The target is the molybdopterin synthase sulfur carrier subunit from Agaricomycetes.

Target sequence: MTTPISSTPSASPPPPTITVLYFAGASTATGLTTEAVALPSTPLPLAELGALLAARHPHTNFSAVLAQSGWAVDEEMVDDPRAVVLKGGEEVAVICPVSGG

Starting binder: DPSEEEAEKLMLRLLSIRQGMQKIYDELKKLGVAKPFKNQFEILTEGLEEAEERIKKANSEEKEELEKLFRISKRFNERVKKEMEKIEKKNQ

Co-folded model of the target and the binder:
Amino acid sequence: MTTPISSTPSASPPPPTITVLYFAGASTATGLTTEAVALPSTPLPLAELGALLAARHPHTNFSAVLAQSGWAVDEEMVDDPRAVVLKGGEEVAVICPVSGG
Amino acid sequence: DPSEEEAEKLMLRLLSIRQGMQKIYDELKKLGVAKPFKNQFEILTEGLEEAEERIKKANSEEKEELEKLFRISKRFNERVKKEMEKIEKKNQ
Repeated sequence: MTTPISSTPSASPPPPTITVLYFAGASTATGLTTEAVALPSTPLPLAELGALLAARHPHTNFSAVLAQSGWAVDEEMVDDPRAVVLKGGEEVAVICPVSGG
Repeated sequence: DPSEEEAEKLMLRLLSIRQGMQKIYDELKKLGVAKPFKNQFEILTEGLEEAEERIKKANSEEKEELEKLFRISKRFNERVKKEMEKIEKKNQ
């Protein structure tokens, strides 16, 4: 009979990663200033990154502060996250307002 | 103390960027076109205010991250200044 289909690829290349920089409310909510994040697929729309980051920090209010976040990719402020895609190697800054009331 | 001198230099850069941002935003308000930039202006201002607190505690790793925020803010200011100059030419 044929051999079983491979159930565990042992030599897969590592997934593409980005560096996330957390500022202001994002840093307060996550307790981090930076994080290396593997992308589940490429290209990944920047607009989808927020949900991925929120899932990595489920015990925080980060998902709530992300709604008001600003984003920058490779030091450029992004007007529309839906127009930007990530392929790995980018630095993505998340800047959320600090809770002032 | 070299670390205090470095922190003072970072603070002067931060304050210069904040002053430039405020001047640009005030001019946008005079031109009646500030609304599209209000959210990004407020977000960057909050980031820079938090950075003031970090400068006193900065080590080499935090310095690099703070410098990225400074560059983000400067590039935003330069982009907005170009847009404002286009609007002022229309008003001449």

All the structures and binding effects described here are computed predictions, and none has been measured in a lab.

R75A ranks about level with the starting design. In helix 3 of the binder, R75 lies against target E75 and forms salt bridges with target E75 and E76. Alanine gives up both bridges and only grazes target E75, while binder I72 picks up a contact with target I95. Exposed salt bridges often contribute less than they appear to, because water solvates the separate charges well, and that may be the case here. The starting design stays in place.

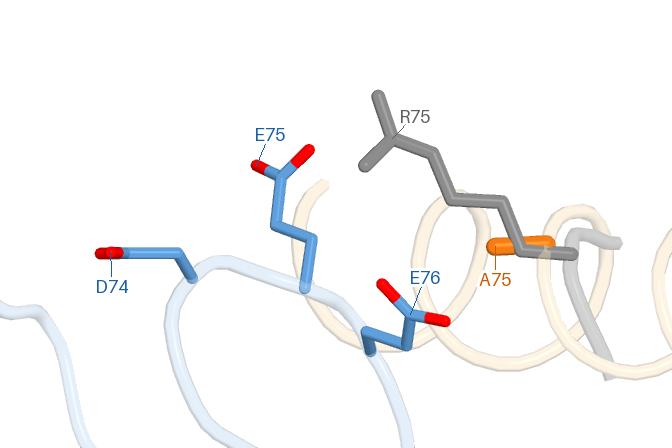
R75A beside target D74, E75 and E76, with the old side chain in gray, the new one in orange and target residues in blue. The close-ups each come from a single predicted structure, whose polar contacts are dashed; the description keeps to bonds found in a majority of the models.

E46L leaves predicted binding essentially unchanged. Binder E46, in helix 2, only brushes target A24, P97 and V98, whereas leucine settles against P97. A nonpolar side chain is a reasonable partner for a proline ring, but the contact brings no clear advantage, and the replacement is not kept.

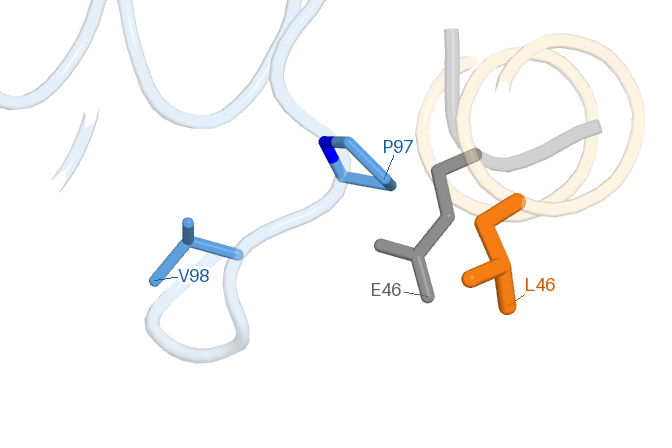
E46L with target P97 and V98.

With K68E, predicted affinity falls sharply. Binder K68, in helix 3, rests against target L21 and E91 and makes salt bridges to target E75 and E91. With glutamate there, the binder can no longer be placed on the target with confidence. The likely cause is the charge reversal, which puts a carboxylate between two acidic target residues. Lysine stays.

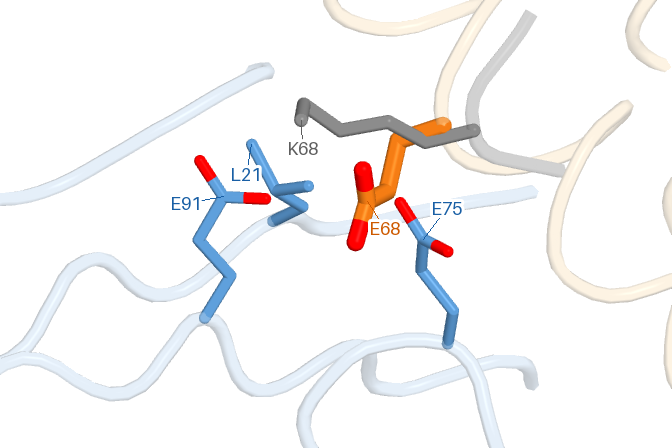
K68E with target L21, E75 and E91.

R75M is a much poorer predicted binder than the starting design. Methionine cannot form arginine's salt bridges to target E75 and E76, and no reliable binding pose emerges. Losing the charge cannot be the whole explanation, since alanine is tolerated. Perhaps a long nonpolar side chain keeps water from these carboxylates without pairing with them, while a small one leaves them solvated.

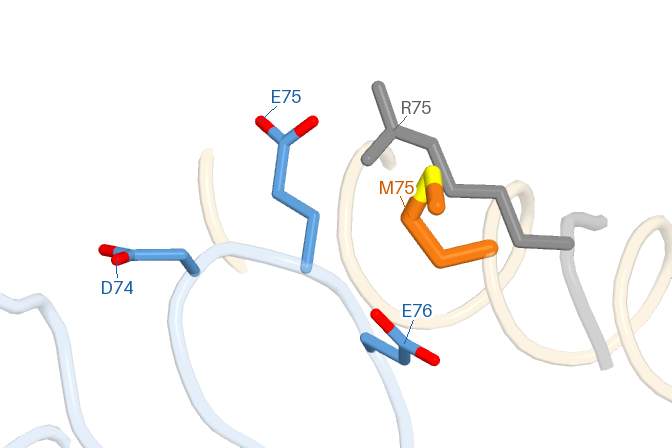
R75M with target D74, E75 and E76.

E83K makes predicted binding much stronger. Binder E83, farther along helix 3, has no lasting contact with the target, but lysine forms a salt bridge with target D79. The replacement probably helps both by adding that pair and by removing a negative charge near an acidic stretch of the target. This variant becomes the best design so far, and K83 is carried forward.

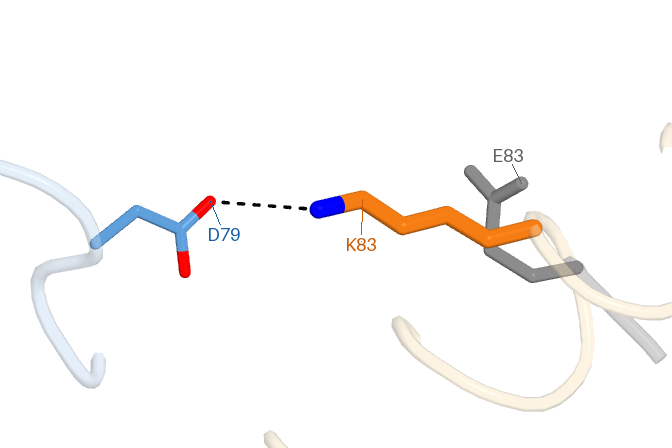
E83K with target D79.

L69E ranks far below the E83K design. Binder L69, in helix 3, sits against target F23 and I95. Glutamate still touches F23 but loses I95. Elsewhere, binder K68 leaves target L21 and binder I72 leaves target M77, although binder I43 gains a contact with M77. Pressing a carboxylate onto a hydrophobic patch costs it its water, which plausibly accounts for much of the damage.

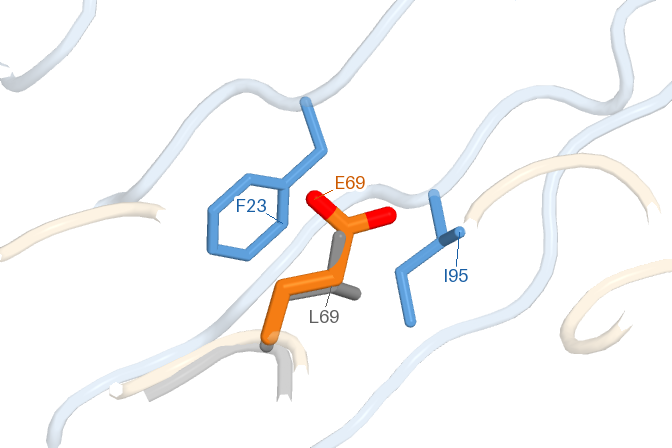
L69E with target F23 and I95.

Predicted binding is much weaker with F76I. The ring of binder F76, in helix 3, lies against target M77, and the isoleucine variant has no dependable pose. Aromatic rings pair well with methionine, and the shorter, beta-branched isoleucine may be unable to cover the same surface. Hydrophobicity alone seems insufficient at this position.

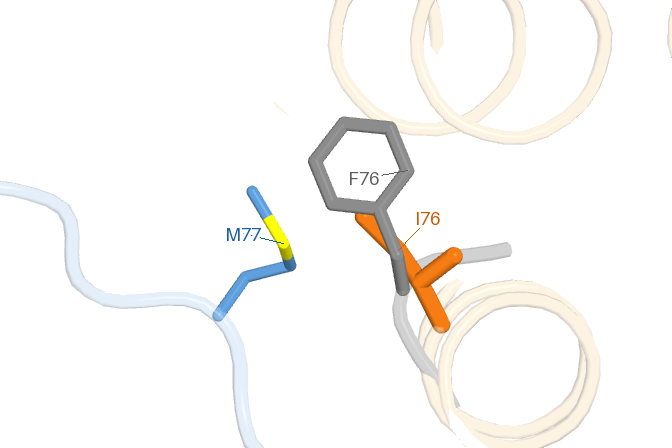
F76I with target M77.

F76Y is about as good a predicted binder as the best design so far. Tyrosine contacts target M77 just as phenylalanine does. Taken with the isoleucine result, this suggests that the aromatic ring matters and the added hydroxyl makes little difference. F76 is retained.

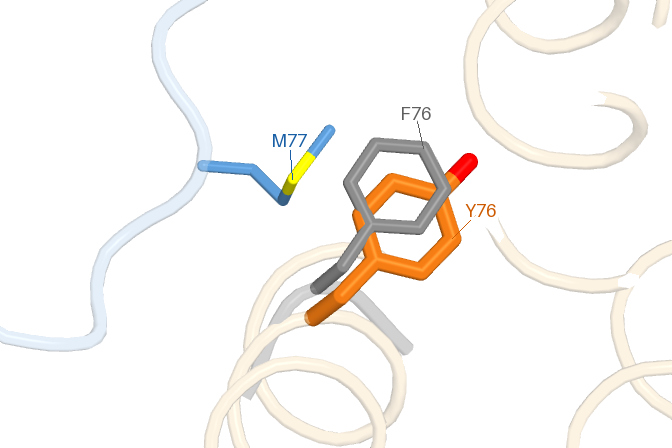
F76Y with target M77.

R75Y sends predicted affinity steeply down. In the E83K design, binder R75 lies against target E75 and forms a salt bridge with it, while the tyrosine variant cannot be positioned with any certainty. This resembles the methionine result. The acidic patch appears to accept a long side chain that is positively charged, or a small neutral one, but not uncharged bulk.

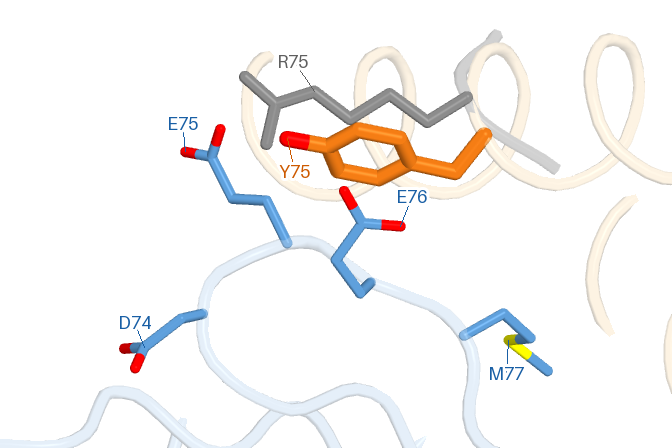
R75Y laid onto the earlier design's pose, with target D74, E75, E76 and M77.

K83R ranks much lower than the best design so far. Binder K83 pairs with target D79, but arginine makes no persistent target contact despite carrying the same charge. Its broad guanidinium group may not suit the geometry that lets lysine reach D79. The lost bridge fits the direction of the change, though it does not readily explain its size.

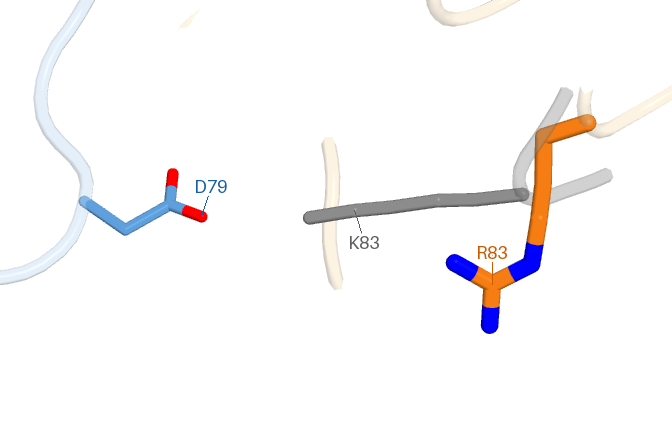
K83R with target D79.

K83H weakens predicted binding. The salt bridge to target D79 disappears again, and histidine finds no other stable partner. It is shorter than lysine and mostly uncharged at neutral pH, so it is probably a poor match for that aspartate. The penalty is smaller than with arginine, a reminder that the more conservative replacement is not always the safer one. K83 remains.

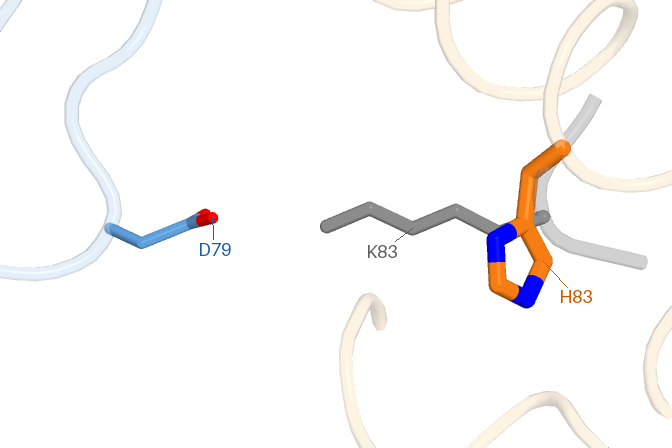
K83H with target D79.

L69Q is a poorer predicted binder than the E83K design. Like glutamate, glutamine keeps leucine's contact with target F23 and loses the one with target I95. Binder I72 also trades target M77 for I95. The drop is milder than for L69E, consistent with a hydrophobic site that disfavors a polar group and tolerates a negative charge even less.

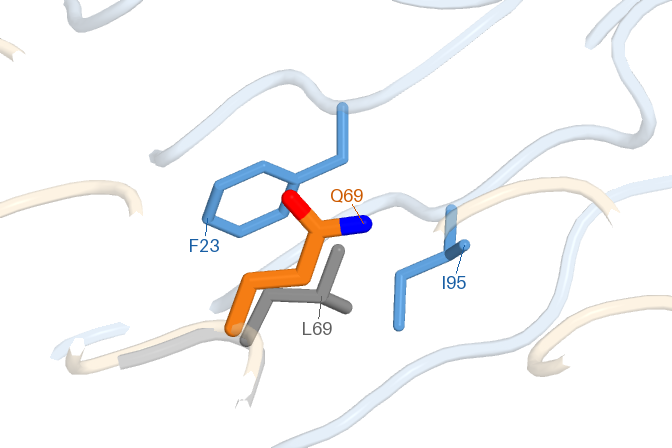
L69Q with target F23 and I95.

E46L, now made on the E83K design, ranks lower. In this background, binder E46 rests on target P97 and hydrogen bonds to the backbone of target V98. Leucine keeps the proline contact but cannot make that bond. The starting design has no such bond to lose, which may be why the same replacement is neutral there. An edit's effect can depend on the rest of the sequence.

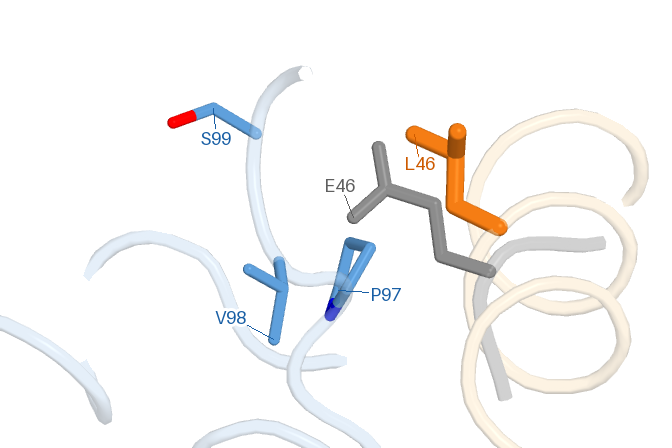
E46L with target P97, V98 and S99.

Predicted affinity rises with V33A. Position 33 lies in a binder loop, and neither valine nor alanine is in steady contact with the target, yet the binder shifts its pose. In binder helix 1, M11 now meets target F23, L15 meets target V98 and R18 meets target M77. In binder helix 2, Q40 loses its contact with target M77 and its hydrogen bond to the backbone of target V78, and I43 leaves target G70. The smaller side chain may let the helices settle differently, but the contacts do not reveal how. E83K/V33A becomes the best design so far.

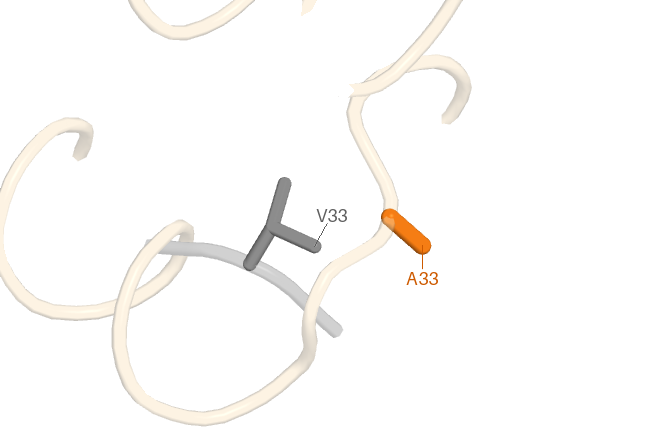
V33A, with the old binder laid onto the new pose and no target residue near enough to be drawn.

E65Q makes no real difference to predicted binding relative to E83K/V33A. Binder E65, in helix 3, only skims target F23 and T33. Glutamine fits against both and hydrogen bonds to the backbone of T33, and binder K68 regains its contact with target L21. Extra contacts do not guarantee a higher rank, possibly because a new hydrogen bond merely replaces one with water. The replacement is not kept.

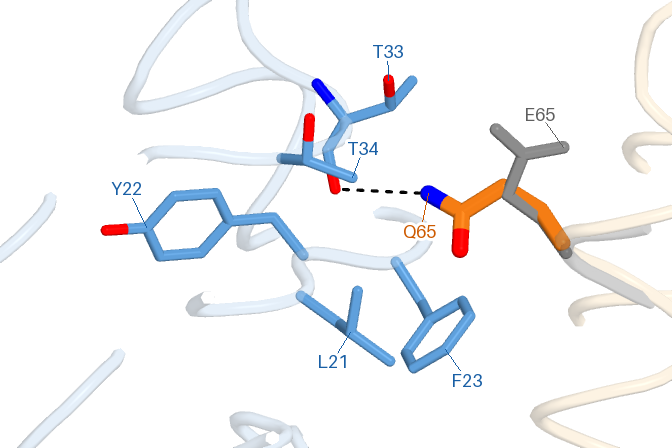
E65Q with target L21, Y22, F23, T33 and T34.

D1S ranks about the same as the best design so far. Neither aspartate nor serine at the binder's N-terminus holds a contact with the target. Binder K68 gains some packing against target E91, already its salt bridge partner, without a noticeable benefit. D1 stays.

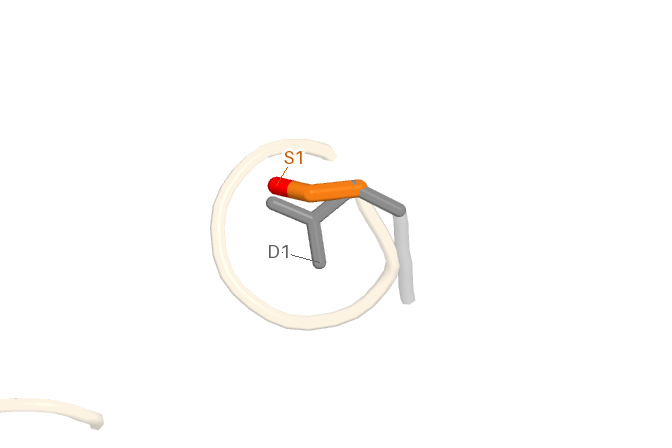
D1S, with no target residue near enough to be drawn.

The best design overall is E83K/V33A. It ranks far higher than the starting design, and its interface is predicted with confidence.

Final binder: DPSEEEAEKLMLRLLSIRQGMQKIYDELKKLGAAKPFKNQFEILTEGLEEAEERIKKANSEEKEELEKLFRISKRFNERVKKKMEKIEKKNQ

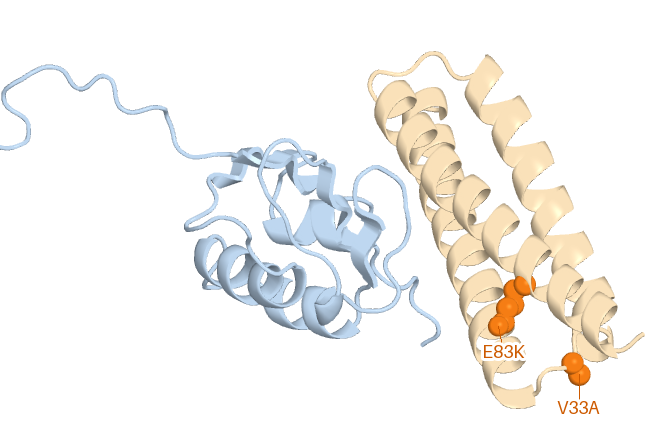
The final complex, with the target in pale blue, the binder in pale orange and the side chains changed by E83K/V33A as orange spheres.

The predictions favor a binder that covers this target's hydrophobic patch and meets the neighboring acidic residues with positive charge. Binder helix 3 carries most of the interface. Its nonpolar center is L69 on target F23, I72 on target A72, M77 and I95, and an aromatic ring at position 76, either phenylalanine or tyrosine, on target M77. Around these, the favored residues are lysine at 68 for target E91 and lysine specifically at 83 for target D79. Binder R71 and R75 pair with target E75, and binder R79 with target E76 and D79, although alanine can stand in for R75 in the starting design.

With alanine at binder position 33, helix 1 also contributes M11, L15, R18 and Q19, which together reach target F23, M77, I95, P97 and V98. Those four binder residues, like I72, R71 and R79, are never varied, so their importance is inferred from contacts alone.

The predictions argue against a negative charge at binder position 68, a polar or acidic residue at 69, uncharged bulk at 75, trading the ring at 76 for isoleucine, and glutamate, arginine or histidine at 83.